The starting design is an 83-residue minibinder set against the pilus assembly protein PilZ from Cellvibrionales.

Target sequence: MKNNGGGIRSGILNLSLQSVEELYSCYMPFLKNSGLFIPTRKQFSLGDDVFVLLELLEETDKIPLTGKIVWISPVGSSGHRRQGVGIEFPDETSEMLVSKIETHLAGLLSSDRPTYTL

Starting binder sequence: QKYYELLSEEEQKMIDKIVEEAEKGNKKKALKLILKLLGKYNEKEAKKYVKYYSRIDFKKISPENFKRNLVEHFLLLRKKAKQ

The predicted pose of the binder on its target:
């Protein structure tokens, strides 16, 4: 099995964000295209491409998205962190995903509450 | 925080300098120091992390979270090097 930029893992990562607080904790607006942190024990390498099914709050349809692993938080992370990985959104879908997410977050984006990443 | 205290004085000083340079907006210098710190045990992986850090808007991050993350990545690379 060969890919054109990094490993594509078989299977689908599921991310269910049931509250605005959890969405905020997973959101990575500091990346060029923005991104999401996915709590998981699965092992990945930086640069891997992954497929994610996102359940976003009370939206009825799951949102399929792809991303590239740009962040790894290991076991035993301190503070408000969790074990998992961060993905950066692809160029072509970034604006749509960002618009959807930031609509739900509203003014919380200006807070200095801790997140799972930066 | 507890992981930071496990580092040598020299490693702590380098991490503090990285955070200081990032806060000043000296991104190029901060990235160079990140490569030096993380590359101590695994230069190939460190370059991947530096590429990731180069995509970060340092104006949008918490300095304390950045510091903790940097320490955790350093320790991860050090642990892998001993295996």
């Amino acid at each position: 099995m060969k890919n054109n930029g990094g490993g594509i893992r078989s299977g689908i990562l599921n991310l269910s964000l049931q509250s605005v607080e959890e969405l905020y904790s997973c959101y990575m607006p500091f990346l060029k295209n923005s991104g999401l942190f996915i709590p998981t024990r699965k092992q990945f390498s930086l640069g891997d491409d992954v497929f994610v099914l996102l359940e976003l709050l009370e939206e009825t349809d799951k949102i399929p998205l792809t991303g590239k692993i740009v962040w790894i938080s290991p076991v035993g992370s301190s503070g408000h962190r969790r074990q998992g990985v961060g993905i950066e959104f692809p160029d072509e879908t970034s604006e749509m995903l960002v618009s959807k997410i930031e609509t739900h977050l509203a003014g919380l984006l200006s807070s200095d509450r801790p997140t799972y990443t930066l | 925080q507890k992981y930071y205290e496990l580092l040598s004085e020299e490693e702590q000083k380098m991490i503090d300098k990285i955070v200081e340079e990032a806060e000043k907006g000296n991104k190029k210098k901060a990235l160079k120091l990140i490569l030096k710190l993380l590359g101590k045990y695994n230069e190939k992986e460190a370059k991947k992390y530096v590429k990731y850090y180069s995509r970060i808007d340092f104006k949008k991050i918490s300095p304390e979270n950045f510091k903790r993350n940097l320490v955790e990545h350093f320790l991860l690379l050090r642990k892998k090097a001993k295996q």

The binder meets the target mainly through its fourth and fifth helices and the loop between them. From helix 4, Tyr49 and Tyr52 rest on target Leu46 and Val70, while Arg55 forms a salt bridge with target Glu88. The loop gathers around target Phe30. Helix 5 runs past target Leu118, Trp71 and Arg81, and Tyr3 in helix 1 hydrogen-bonds to the backbone of target Gly76.

Nothing here is measured: every structure and every effect on binding comes from a model. Each step makes substitutions in the reference, meaning the best binder so far, initially the starting design.

Step 1. What does I56M do to target engagement?

Prediction: Probably strengthens it. In the binder's loop, Ile56 touches only target Phe30, whereas Met56 also reaches Leu31, Trp71 and Leu118. A flexible, unbranched side chain seems to suit this hydrophobic patch. I56M enters the reference.

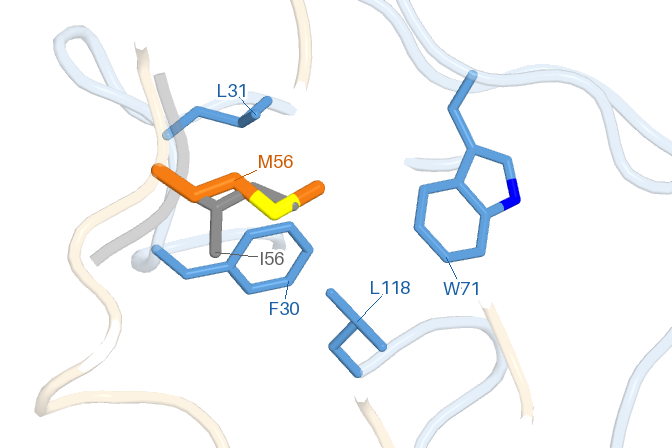
I56M beside target Phe30, Leu31, Trp71 and Leu118, with the old side chain gray, the new one orange and target residues blue. Throughout, dashed lines are the polar contacts of just the one model drawn; the discussion ignores those that don't recur across predictions.

Step 2. Does the M56L variant bind less or more avidly than the reference?

Prediction: Less avidly. Met56 sits against target Phe30, Leu31, Trp71 and Leu118, but with leucine the model cannot place the binder reliably. Both side chains are hydrophobic, so leucine's branched shape may be the difficulty. Met56 stays.

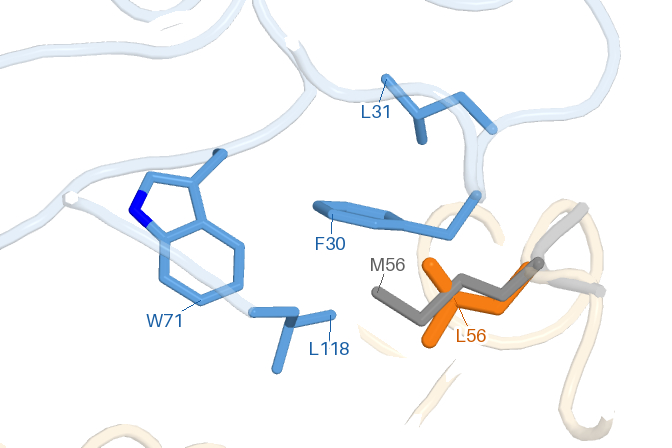
M56L with target Phe30, Leu31, Trp71 and Leu118.

Step 3. Would E72K hurt how the binder sticks to the target?

Prediction: Yes, it is expected to hurt badly. Glu72 in helix 5 only grazes target Arg81 in the reference, yet the lysine variant has no dependable binding arrangement. Placing a positive charge near that arginine plausibly causes repulsion. Glu72 is kept.

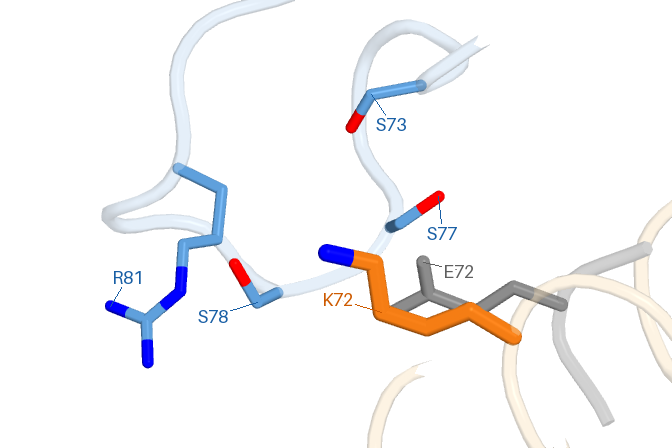
E72K near target Ser73, Ser77, Ser78 and Arg81.

Step 4. Is I61Y/H73N an upgrade over the reference for binding?

Prediction: No, a downgrade. The binder's loop residue Ile61 lies against target Phe30 and Leu118, and its His73 in helix 5 against target Trp71. With both replaced, the docking becomes uncertain. Tyrosine may be too bulky here, but this step cannot separate the substitutions. Neither is adopted.

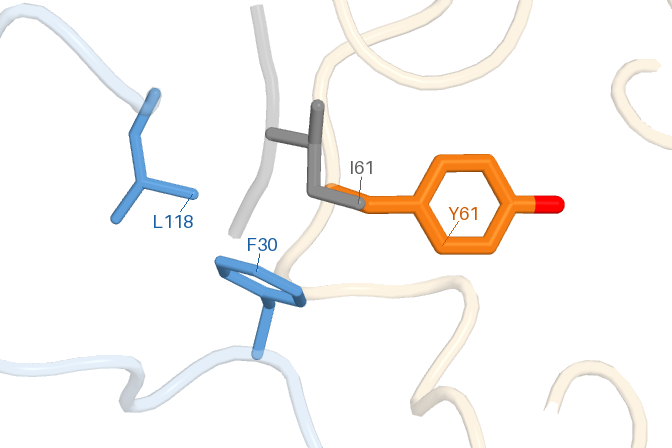
I61Y beside target Phe30 and Leu118.

Step 5. Is the R68A variant worse at binding than the reference?

Prediction: No, it should be better. Arg68 in helix 5 presses against target Arg81, bringing like charges together. Alanine hardly reaches that residue, so relief of repulsion probably outweighs the lost packing. Binder Ser62 also gains a backbone hydrogen bond with target Leu118. R68A is carried forward.

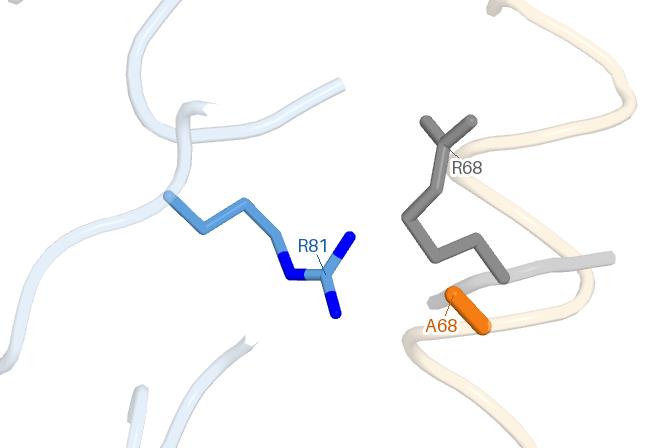
R68A facing target Arg81.

Step 6. Is binding gained or reduced with Y3D/I61R?

Prediction: Reduced. Asp3 loses the tyrosine's hydrogen bond to target Gly76. Arg61 gives up target Phe30, instead touching Pro29 and hydrogen-bonding to the backbone of Leu118, while binder Met56 and Ser62 lose their contacts with Leu118. Either substitution could be responsible, and both are dropped.

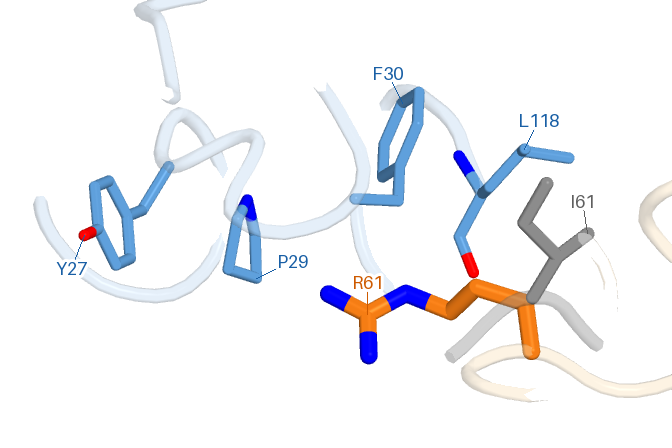
I61R among target Tyr27, Pro29, Phe30 and Leu118.

Step 7. What follows from Y49R for target engagement?

Prediction: Probably weaker engagement. Arginine in helix 4 still touches target Leu46, but a charged chain may cover a leucine less well than an aromatic ring does. Binder Lys48 also slips off Leu46, and binder His73 loses its hydrogen bond to the backbone of target Ile72. Tyr49 stays.

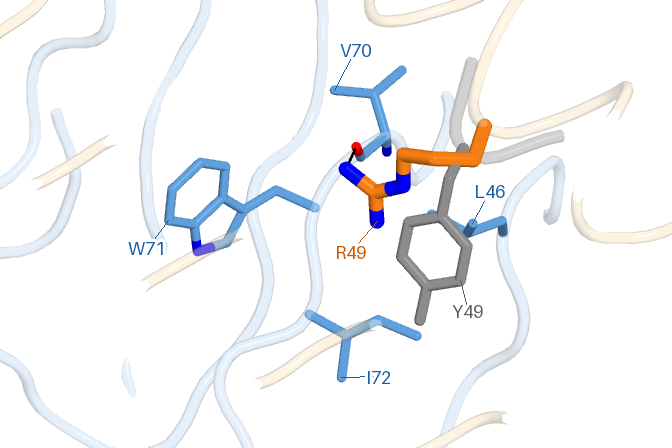
Y49R with target Leu46, Val70, Trp71 and Ile72.

Step 8. Will the R55V/N65K variant bind less or more avidly than the reference?

Prediction: Far less avidly. Binder Arg55 pairs with target Glu88 and shares a backbone hydrogen bond with Lys32, while binder Asn65 contacts target Thr117 and Leu118. The variant finds no trustworthy fit. Valine cannot form a salt bridge, and lysine brings positive charge toward target Arg81, so either could contribute. Both are discarded.

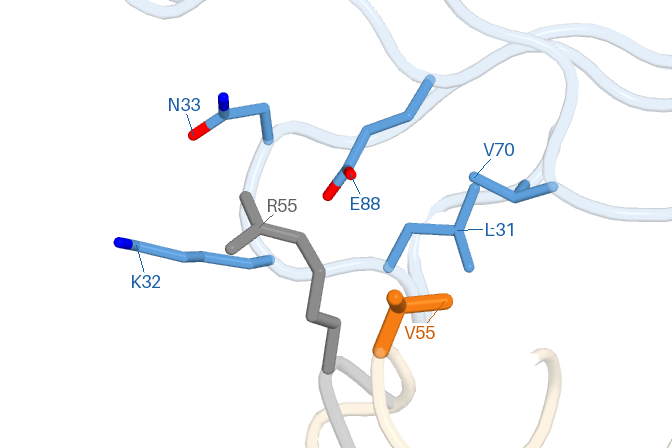
R55V near target Leu31, Lys32, Asn33, Val70 and Glu88.

Step 9. Would R55K hurt the binder's hold on the target?

Prediction: Yes, it is expected to hurt greatly. Lys55 keeps the positive charge but maintains none of arginine's contacts with target Lys32 and Glu88. Charge alone appears insufficient; the site probably needs arginine's reach and its broad, hydrogen-bonding guanidinium group. Arg55 remains.

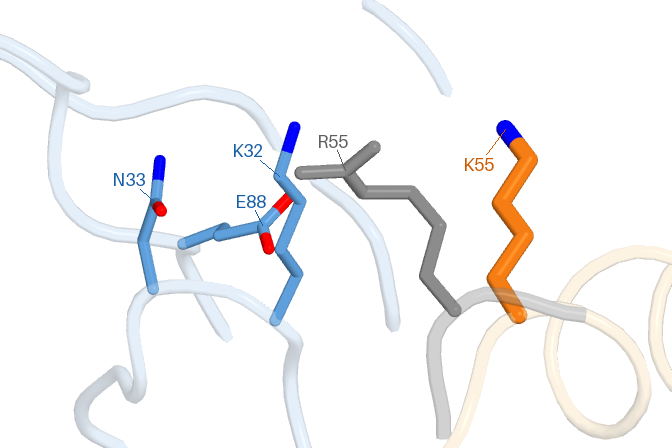
R55K beside target Lys32, Asn33 and Glu88.

Step 10. Does N69H upgrade binding over the reference?

Prediction: Yes, it is an upgrade. Both residues lie against target Trp71 from helix 5, and histidine's ring may offer the tryptophan a better packing surface. Elsewhere, binder Tyr52, Arg55 and His73 gain packing against target Gly47, Glu88 and Ile72 respectively, though binder Met56 leaves Leu118. N69H joins the reference.

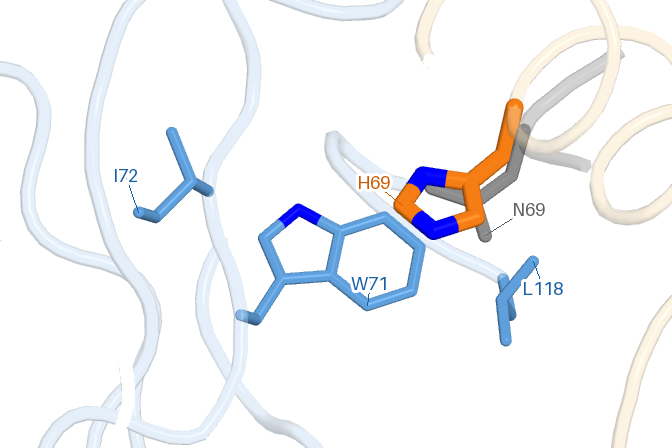
N69H with target Trp71, Ile72 and Leu118.

Step 11. Does the Y52A/A68E variant bind worse than the reference?

Prediction: No, it should bind far better. Binder Glu68 forms a salt bridge with target Arg81, which alanine scarcely reached. Binder Tyr52 spreads across target Leu46, Gly47, Lys68 and Val70, whereas Ala52 touches only Val70. The new charge pair is an appealing explanation, but removing the ring might also ease the fit, so neither gets sole credit. Both are carried forward.

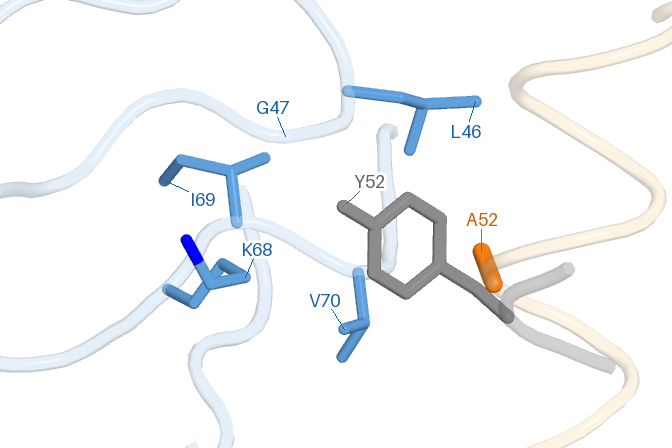
Y52A against target Leu46, Gly47, Lys68, Ile69 and Val70.

Step 12. Does Y3R/Y49F bring a gain or a reduction in binding?

Prediction: A large reduction. Arg3 preserves the hydrogen bond to target Gly76, and Phe49 still rests on target Leu46. Binder Met56 loses target Trp71, while Ser62 regains its backbone bond with target Leu118. These modest shifts do not explain so large a drop. Both tyrosines stay.

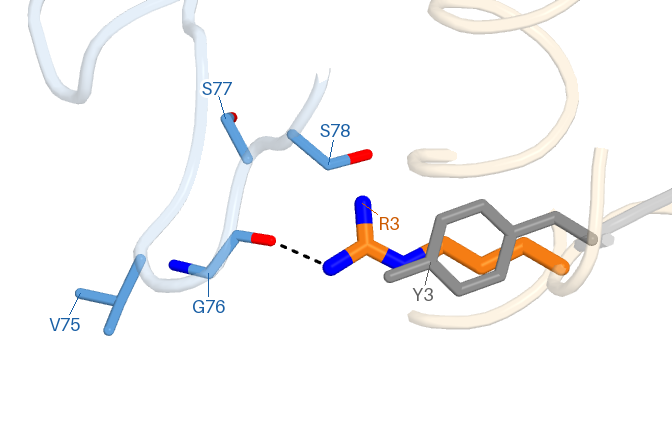
Y3R near target Val75, Gly76, Ser77 and Ser78.

Step 13. What does N65D/H73N mean for target engagement?

Prediction: Probably stronger engagement. Binder Asp65 keeps asparagine's packing on target Leu118 and adds a hydrogen bond to His80 and a salt bridge with Arg81. Binder Asn73 retains histidine's hydrogen bond to the backbone of target Ile72 but not its packing. The added acid suits this basic loop, although its effect is not isolated. Both enter the reference.

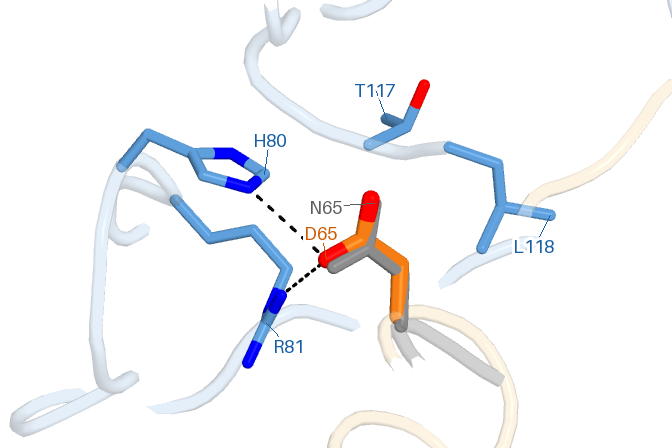
N65D among target His80, Arg81, Thr117 and Leu118.

Step 14. Does the N73E variant bind less or more avidly than the reference?

Prediction: About equally avidly. Glu73 gives up the hydrogen bond to target Ile72 and only brushes Ile72, Ser73 and Pro74. A few packing contacts elsewhere also go, while binder Met56 regains target Leu118. The hydrogen bond seems dispensable, but with no expected gain, Asn73 stays.

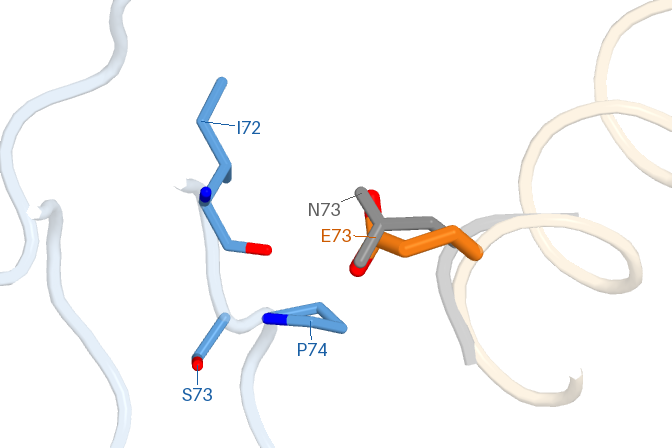
N73E beside target Ile72, Ser73 and Pro74.

Step 15. Would S62A hurt how well the binder sticks?

Prediction: No, likely no real effect. Serine and alanine at this loop position both just skim target Leu118, suggesting that the hydroxyl contributes little. The reference keeps Ser62.

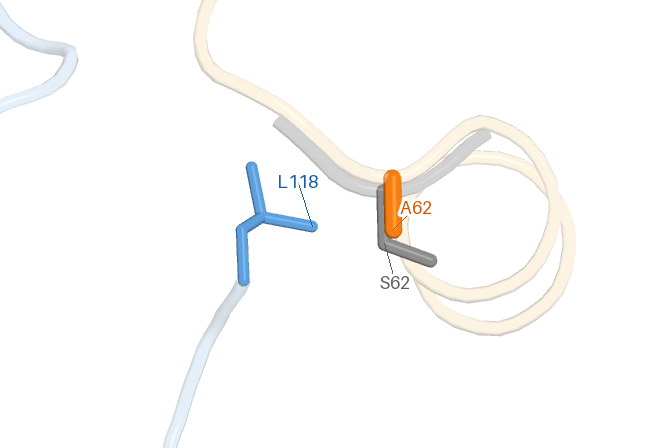
S62A next to target Leu118.

Step 16. Is D57M an upgrade on the reference for binding?

Prediction: No, it is a downgrade. Met57 keeps the loop's backbone hydrogen bond with target Phe30 and adds packing against it, while binder Ala52 picks up target Leu46. The contacts therefore do not account for the loss. Perhaps aspartate helps shape the binder's loop. Asp57 is retained.

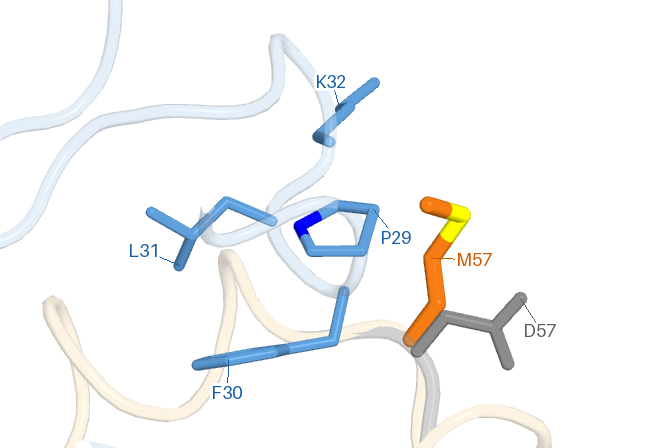
D57M along target Pro29, Phe30, Leu31 and Lys32.

Step 17. Is the A52G variant a worse binder than the reference?

Prediction: Yes, it should be worse. Alanine's methyl group rests on target Val70, which glycine hardly touches. Glycine also tends to destabilize helices, so helix 4 may lose both a contact and some rigidity. Ala52 stays.

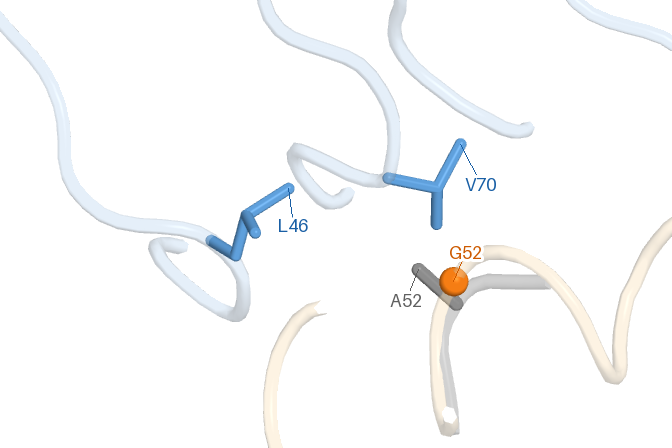
A52G facing target Leu46 and Val70.

Step 18. Is binding gained or reduced by M56V/E68D?

Prediction: Neither; it is about unchanged. Val56 keeps target Phe30 but loses Trp71, which binder Tyr53 now touches. The shorter Asp68 gives up glutamate's hydrogen bond to target Ser78 and salt bridge with Arg81, and binder Asp65 loses its bridge too. Why these losses cost so little is unclear, though Tyr53 may partly compensate. The reference stands.

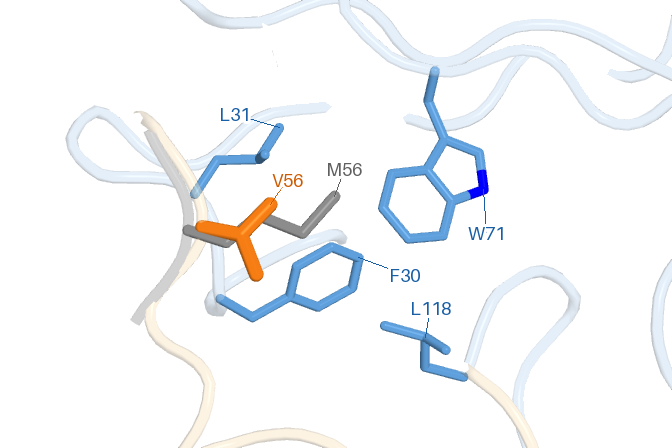
M56V with target Phe30, Leu31, Trp71 and Leu118.

Step 19. What consequence does N73I have for target engagement?

Prediction: Probably little or none. Isoleucine cannot make asparagine's hydrogen bond to target Ile72 and only grazes Ile72 and Pro74. Some packing elsewhere is lost, while binder Met56 and Ser62 regain target Leu118. With amide, acid and hydrocarbon faring alike, this position appears tolerant. Asn73 is kept.

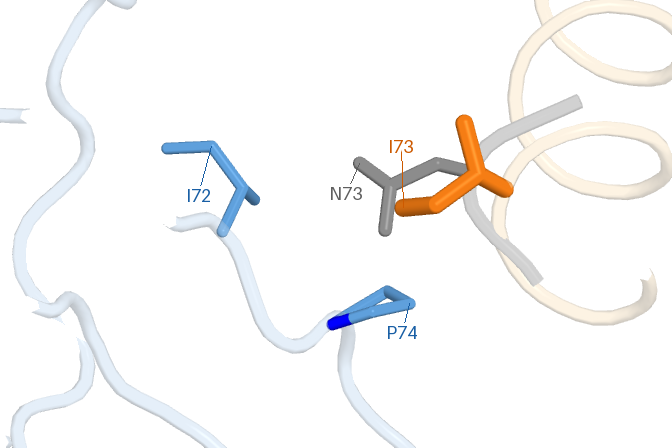
N73I beside target Ile72 and Pro74.

The best design overall is the reference from step 13, carrying Y52A/I56M/N65D/R68E/N69H/H73N. It is predicted to bind far better than the start, and its interface is modelled with confidence.

Final binder sequence: QKYYELLSEEEQKMIDKIVEEAEKGNKKKALKLILKLLGKYNEKEAKKYVKAYSRMDFKKISPEDFKEHLVENFLLLRKKAKQ

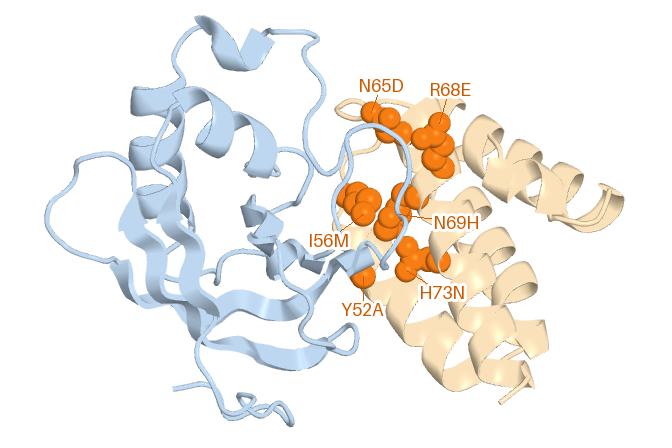
The final complex, with the target pale blue, the binder pale orange and side chains that differ from the start as orange spheres.

The predictions favor a binder that matches charge at both sides of the site. Target Glu88 wants arginine at binder position 55, where even lysine is a poor substitute. Around target Arg81, the favored arrangement is Asp65, Glu68 and Glu72, which also hydrogen-bond to target His80, Ser77 and Ser78. Positive charge on this face of helix 5 is best avoided, though not every salt bridge appears essential.

Between these sites, the predictions favor well-fitted packing: Met56 and Ile61 on target Phe30, His69 on Trp71, Tyr49 on Leu46 and Ala52 on Val70. Leucine at 56, arginine at 49, glycine at 52 and methionine in place of Asp57 are each disfavored. Tyr3 and Ile61 are prudent to keep, although their replacements are only tested alongside other substitutions. Binder positions 62 and 73 appear to leave room for variation.